# A minibinder against anhydro-N-acetylmuramic acid kinase

The surface this binder covers on anhydro-N-acetylmuramic acid kinase from *Shimia* combines a helix bearing nonpolar side chains, a group of acidic residues, and a strand-and-loop segment that displays aromatic rings beside a proline and a lysine.

Target sequence: MRLNTASFETSRLLVRACRLQDASALTNLMTPSISKWVAAWPTPLTLEATKSILTAAINAAQDGLAFGAVVIAKDTQHIIGWCKLDISESHAELGYWIGEAYQRNGFALELSQGAIAFTFEDLKLDVLRAGAQVENIGSLALLKKLGMTRQNQQSVWAPARKRFEMCEFWSLTSTT

Starting binder, 65 residues: SEEEGFLFFLRQLYRDFKAAAAEAEAAGDAERLRRVRKRMPQKFNFLLYMFQPDYPDFDPEQVFQ

Backbone model:
């Protein structure tokens, strides 16, 4: 599978491999309320920093190491968020964020369910992993709702905030 | 300090990549070894480019010492 041209869909979302021209939309979506929960997306976010994130994701996709994607609302065709699957051995690690204006509409759950299906069915990996800061009650509740199993807590360096943060890691294993 | 935290993070990442490469090599898994060797410089170059400017006295060579 070519990750730099891959996509998946949900009922309301198109999740497609990112392109450099996506940088302006992602830059404009970023807020401190989003950034505080994602380790490598600083605020204020510059267009230059966004281009660096996208370039890294595109290069990793060319080498089969990650799926870096924009999340598009089908009804408006607007970019509303970000999704990344980092691929290691037999597992993928899911990270995402949804623009503040689009939160609390069930998109995070819908996106994550789509990413699980893509990981198991299209990438043919056995395990999906995800983590969140222990203070991120909403994200942890979502991981539980997805049927994931809590694994451990680790202190993780967040480059965007220049500090160690306690994170809780969860996993989901493919039954098929 | 914040710089010391950043250095610690990068050193741990480097050790994790070296361990992953050694495991792939010991297993004779050439495809896994190739992936690890590609992933390391991509990840390091991204992190240094994005975050090294926050630390004007930071010397990247310290990561590999």
């Amino acid at each position: 599978m070519r990750l730099n041209t891959a996509s998946f869909e949900t009922s309301r979302l198109l999740v497609r491999a990112c392109r450099l021209q996506d940088a302006s939309a992602l830059t404009n979506l970023m807020t401190p309320s989003i950034s505080k929960w994602v380790a490598a997306w600083p605020t204020p976010l510059t267009l230059e920093a966004t281009k660096s994130i996208l370039t890294a994701a595109i290069n990793a996709a060319q080498d089969g190491l990650a799926f870096g994607a924009v999340v598009i609302a089908k009804d408006t065709q607007h970019i509303i968020g970000w999704c990344k699957l980092d691929i290691s051995e037999s597992h993928a690690e899911l990270g995402y964020w949804i623009g503040e204006a689009y939160q609390r509409n069930g998109f995070a759950l819908e996106l994550s369910q789509g990413a699980i299906a893509f990981t198991f069915e299209d990438l043919k990996l056995d395990v999906l992993r995800a983590g969140a800061q222990v203070e991120n009650i909403g994200s942890l509740a979502l991981l539980k709702k997805l049927g994931m199993t809590r694994q451990n807590q680790q202190s993780v360096w967040a480059p965007a905030r220049k500090r160690f943060e306690m994170c809780e890691f969860w996993s989901l294993t493919s039954t098929t | 300090s914040e710089e010391e935290g950043f250095l610690f993070f990068l050193r741990q990442l480097y050790r994790d990549f070296k361990a992953a490469a050694a495991e792939a090599e010991a297993a004779g898994d050439a495809e896994r070894l190739r992936r690890v060797r590609k992933r390391m410089p991509q990840k390091f170059n991204f992190l240094l480019y994005m975050f090294q400017p926050d630390y004007p006295d930071f010397d990247p060579e310290q990561v590999f010492q």

The binder's first helix sets F6, F8 and F9 against the patch formed by target W157, P159 and F164. Its second helix lays F46 and M50 against target I53 and its neighbours, while K38 and Q42 engage target D63 and D54 pairs with target K162.

All structures here are models, and the effects on binding are computed from them rather than measured. Each mutant is compared with the parent sequence, meaning the best design up to that point. Residues belong to the binder unless marked as the target's.

## 1. L47Y

L47Y — predicted call: better. In the second helix, L47 only grazes target P159, whereas tyrosine rests against it. Aromatic faces associate well with proline rings, so the longer reach probably turns a marginal contact into a useful one. Y47 joins the parent sequence.

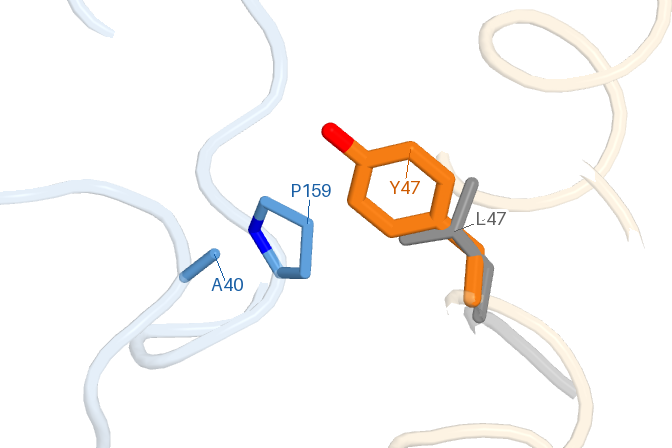
L47Y near target A40 and P159, with the old side chain gray, the new one orange and target residues blue. Here and below, any dashes link polar atoms that lie close in one sampled model; the description keeps to bonds found in a majority of the models.

## 2. K38Y, F46S, Y49R, D54W

With K38Y, F46S, Y49R and D54W on the binder, predicted affinity falls far below that of the parent sequence, which is kept. In the parent, K38 and D54 form salt bridges with target D63 and K162, F46 covers target I53 and A56, and Y49 hydrogen-bonds to target E48. The mutant cannot be placed reliably. Losing charge pairs and a large nonpolar ring plausibly explains the result, though no single replacement can be blamed.

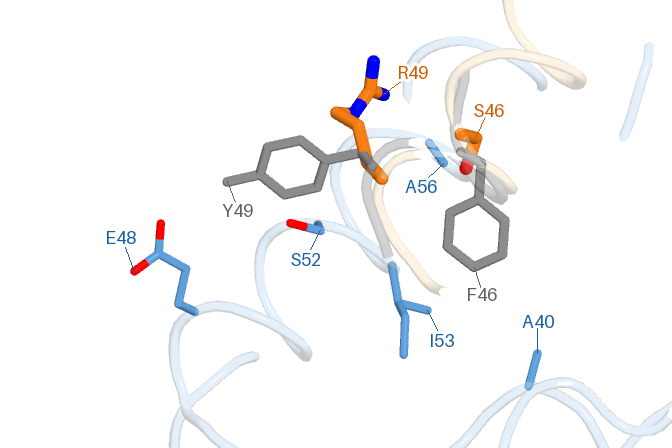
F46S and Y49R laid onto the parent's pose, with target A40, E48, S52, I53 and A56.

## 3. G5R, Q42M, K43H, M50W

Were the binder to take on G5R, Q42M, K43H and M50W, the expected result would be essentially no change in binding. R5 reaches target F164, and M42 trades a hydrogen bond to target D63 for nonpolar contact with target A60 and L65. H43 gives up the salt bridge to target D86, while W50 leaves the target helix for target W157 and P159. The binder shifts, and gains and losses appear to cancel. The parent sequence stands.

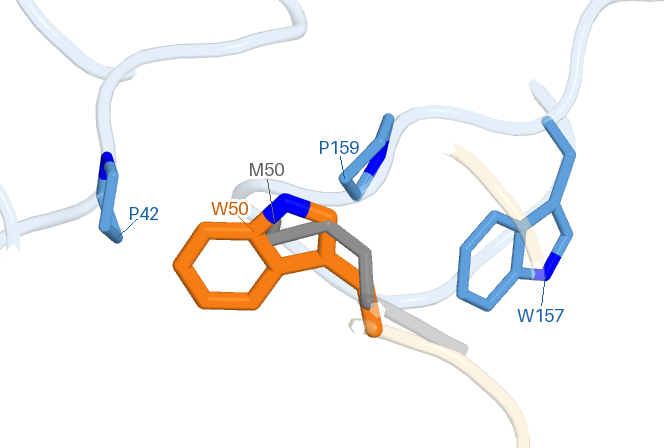
M50W with target P42, W157 and P159, the old binder laid onto the new pose.

## 4. G5K, E23Y, D54T, Y55F

G5K, E23Y, D54T and Y55F — computed call: far worse. E23Y removes a like charge near target E89, which ought to help. However, D54T removes the acid paired with target K162, and G5K adds a long, charged chain beside target W157 and F164. With no dependable model of the complex, these remain possible causes only. None of the replacements is kept.

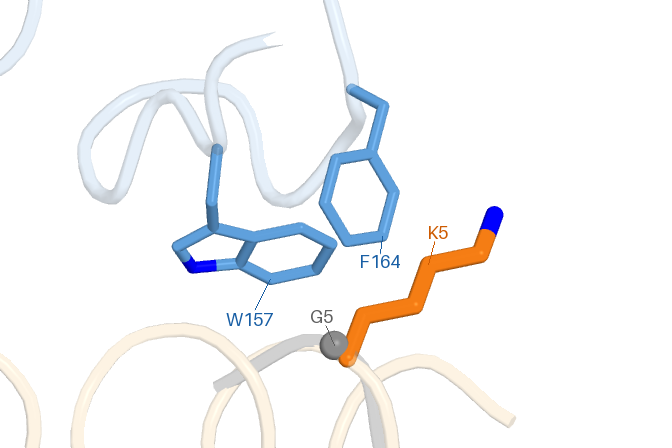
G5K laid onto the parent's pose, beside target W157 and F164.

## 5. F6L

With F6L on the binder, modelled affinity drops sharply relative to the parent sequence. F6, in the first helix, lies against target W157, and the leucine mutant finds no convincing placement. Leucine is hydrophobic but lacks a flat ring, which suggests that the tryptophan needs an aromatic partner here. F6 stays.

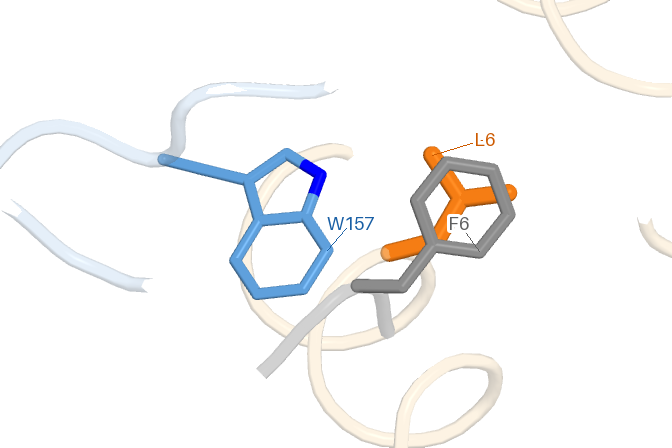
F6L beside target W157.

## 6. F6L, R32D, F51L, D54N

Were the binder to take on F6L, R32D, F51L and D54N, the predicted result would be a large loss of binding. R32D puts an acid where arginine pairs with target E89, D54N neutralizes the partner of target K162, and F51L withdraws a ring from target A40 and P159. The mutant's pose is uncertain, and it is set aside. Since F6L is so costly alone, little can be inferred about the others.

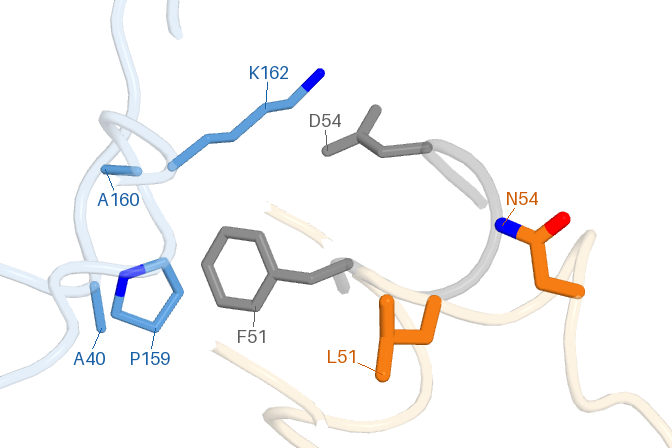
F51L and D54N laid onto the parent's pose, with target A40, P159, A160 and K162.

## 7. G5I

G5I — predicted call: far worse. G5 sits in the first helix at the edge of contact with target W157 and F164, and isoleucine leaves the complex poorly defined. Size alone is an unlikely cause, since arginine is accommodated in mutant 3, albeit in a shifted pose. Branching close to the backbone may crowd the target's rings. Glycine is retained.

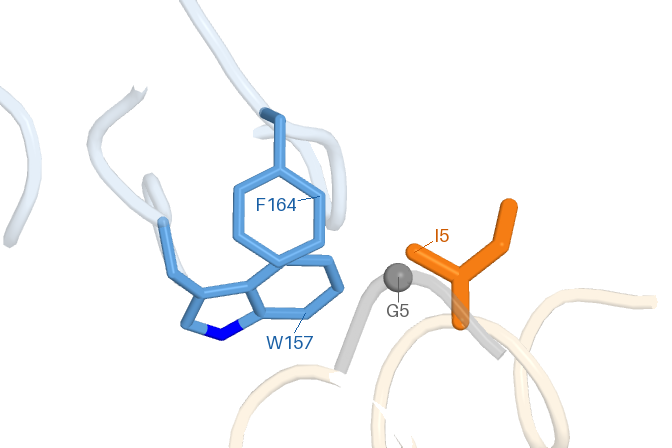
G5I beside target W157 and F164.

## 8. Q42H

With Q42H on the binder, predicted affinity rises far above that of the parent sequence. Like glutamine, histidine at this second-helix position touches target N59 and hydrogen-bonds to target D63, but it also meets target L65. Nearby, R39 gains a salt bridge to target E89. The imidazole seems to suit this mixed site by offering both a polar nitrogen and a flat face, whereas the methionine of mutant 3 reaches the leucine without the hydrogen bond. H42 is carried forward.

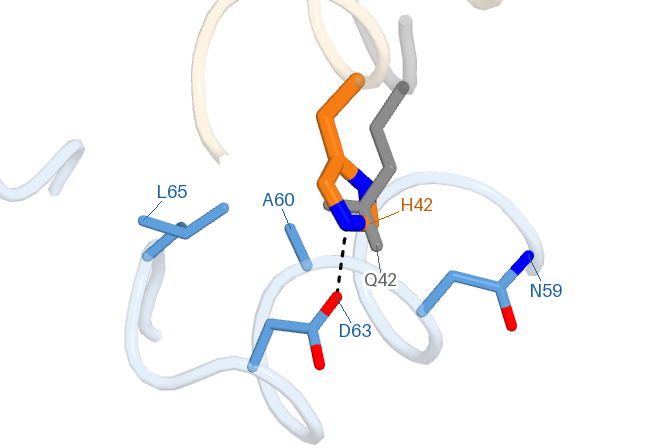
Q42H among target N59, A60, D63 and L65.

## 9. E2V

Were the binder to take on E2V, the computed result would be a severe loss of binding. Near the start of the first helix, either side chain touches target K162, though valine offers it no opposite charge. Elsewhere F9 gains target F164, while M50 loses target A49 and F51 loses target A40. These changes do not clearly account for so large an effect. The parent sequence is unchanged.

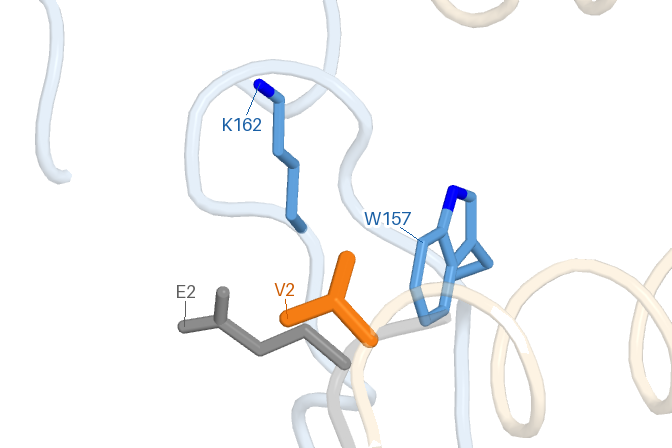
E2V near target W157 and K162.

## 10. E2V, Q12R, L48F, P53K

E2V, Q12R, L48F and P53K — predicted call: better. V2 now only brushes target W157 and K162. Where Q12 has no lasting contact, R12 extends from the first helix to hydrogen-bond with the backbone of target S155. Positions 48 and 53 have no steady partner on the target before or after.

The interface also adjusts. F9 adds target F164, Y47 adds target W157, and Y49 hydrogen-bonds to target S52, while M50 leaves target A49 and I53 and F51 leaves target A40. The arginine's bond is an attractive explanation, but its contribution is not isolated. All four replacements enter the parent sequence.

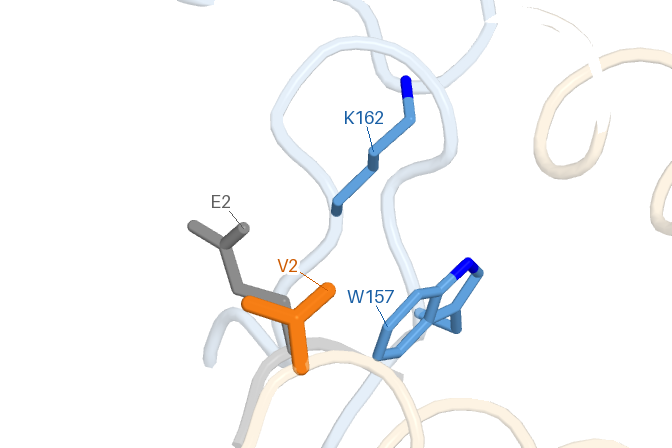
E2V with target W157 and K162.

## 11. F8Q, R12K, R39L, F51M

With F8Q, R12K, R39L and F51M on the binder, expected affinity decreases steeply, and the parent sequence is kept. In the parent, F8 meets target F164, R12 bonds to target S155, R39 leans on target L65, and F51 contacts target W157 and K162. No trustworthy pose emerges for the mutant. Stripping rings from the aromatic patch is a likely cause, although the arginines may matter too.

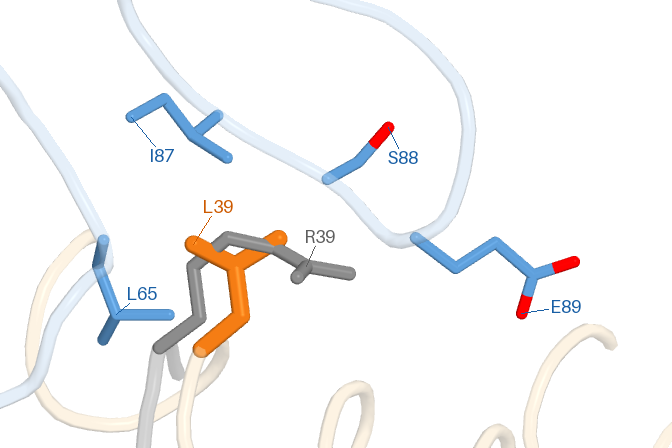
R39L near target L65, I87, S88 and E89.

## 12. M50Q

Were the binder to take on M50Q, the modelled result would be a loss of binding. Both side chains reach target P159 from the second helix, but a polar amide is probably a poorer match for proline than methionine is. Y49 also loses its hydrogen bond to target S52, while V2 settles against target K162. M50 stays.

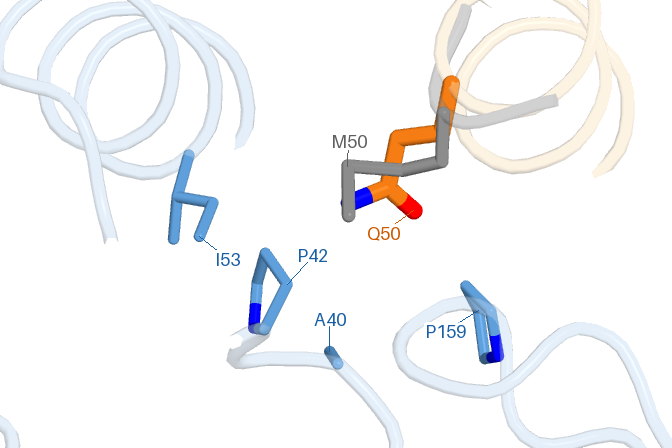
M50Q with target A40, P42, I53 and P159.

## 13. V2E

V2E — computed call: worse. Restoring glutamate brings back fuller contact with target K162, so the contacts do not explain the decline. Valine is harmful in mutant 9, yet preferred once R12, F48 and K53 are present, which indicates that this position depends on the rest of the sequence. V2 is retained.

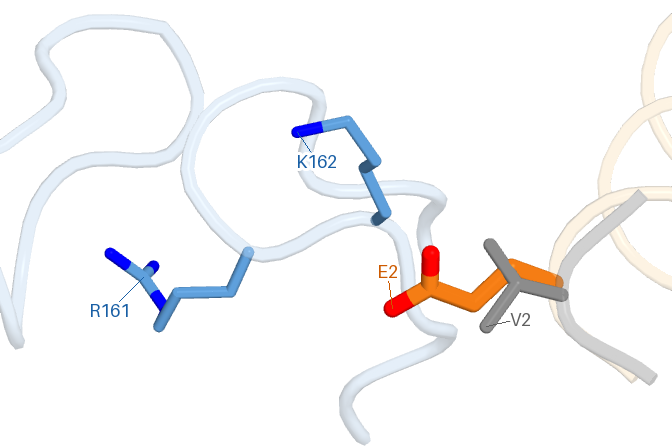
V2E near target R161 and K162.

## 14. G5A

With G5A on the binder, predicted affinity roughly matches that of the parent sequence. The added methyl group touches target W157 and F164 more fully than glycine does, without evident benefit. A small, unbranched side chain apparently fits where isoleucine does not. The parent keeps G5.

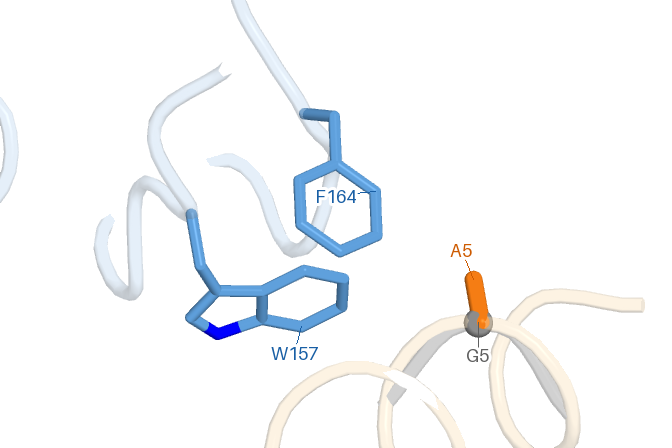
G5A beside target W157 and F164.

## 15. F6I, R32N, K38R, Y49F

Were the binder to take on F6I, R32N, K38R and Y49F, the expected result would be a major loss of binding. F6I removes the ring facing target W157, and Y49F removes the hydroxyl available to target S52. R32N loses a positive charge near target E89, whereas K38R preserves one near target D63. The mutant's placement is unresolved, and it is dropped. The parallel with F6L casts suspicion on F6I without isolating it.

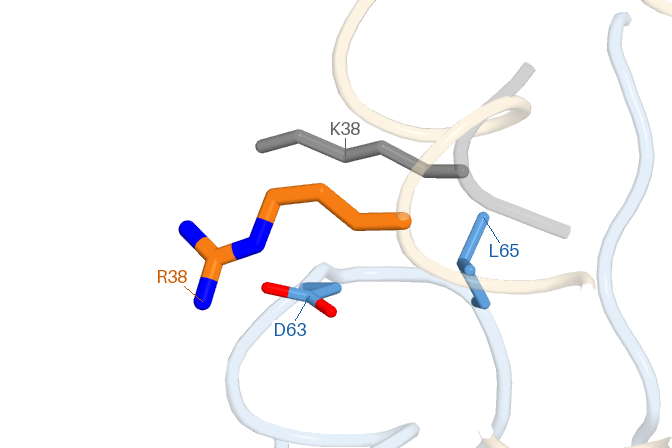
K38R near target D63 and L65.

## 16. L10M

L10M — predicted call: no appreciable difference. Neither side chain at this first-helix position makes sustained contact with the target, and the two are similar in size and nonpolar character. L10 stays.

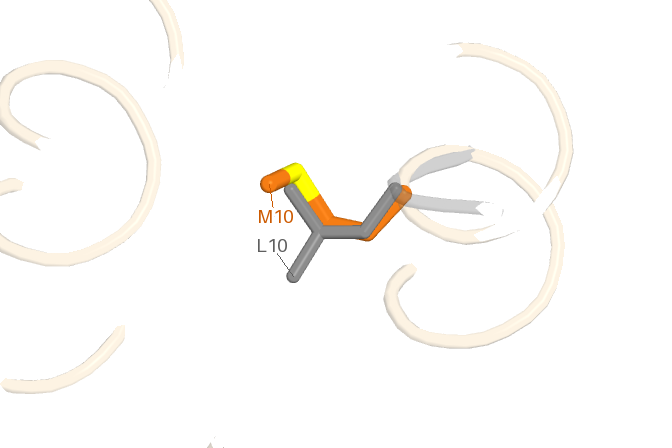
L10M, with no target residue close enough to be drawn.

## 17. Q52L

With Q52L on the binder, computed affinity is about level with that of the parent sequence. This second-helix position has no stable contact with the target in either form, so the added hydrophobicity presumably finds nothing there to cover. Q52 stays.

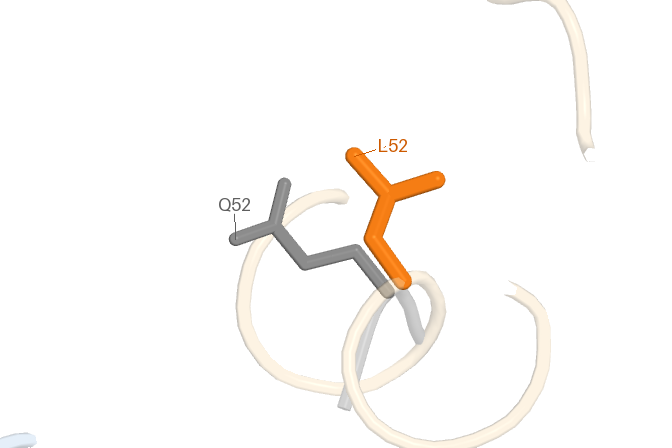
Q52L, with no target residue near enough to show.

## The resulting design

The best design is mutant 10, which carries E2V, Q12R, Q42H, L47Y, L48F and P53K. It is predicted to bind far better than the starting binder, and its interface is modelled with confidence.

Final sequence: SVEEGFLFFLRRLYRDFKAAAAEAEAAGDAERLRRVRKRMPHKFNFYFYMFQKDYPDFDPEQVFQ

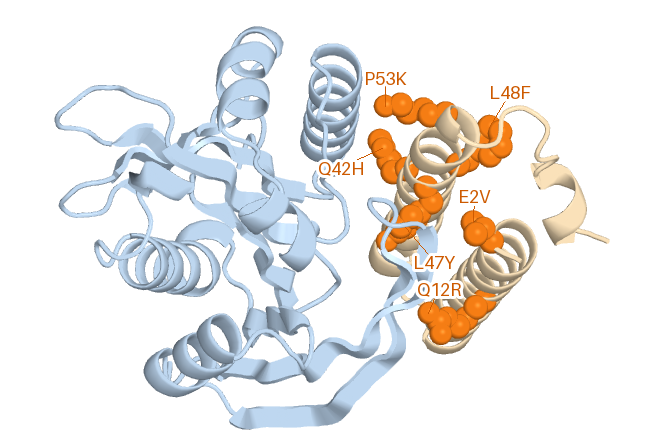
The whole final complex, with the target pale blue, the binder pale orange and side chains that differ from the start as orange spheres.

## What this target wants from a binder

The predictions favor aromatic side chains around target W157, P159 and F164, supplied by binder F6, F8, F9, Y47 and F51. Single replacements support F6 and Y47 most directly, along with a nonpolar residue such as methionine at position 50. Along the target helix, F46 covers nonpolar surface, and position 42 does best with histidine, which hydrogen-bonds to target D63 while touching target L65.

Polar contacts complete the interface: R12 with the backbone of target S155, K43 with target D86, Y49 with target S52, and D54 with target K162. These positions change only in combination, so their individual worth is uncertain. Valine at position 2 is favored only in the sequence that also carries R12, F48 and K53.

The predictions argue against an aliphatic residue at position 6, isoleucine at position 5, glutamine at position 50, and removing several interface rings or charges at once. They show no gain from the replacements at positions 10 and 52, which lie outside the contact surface.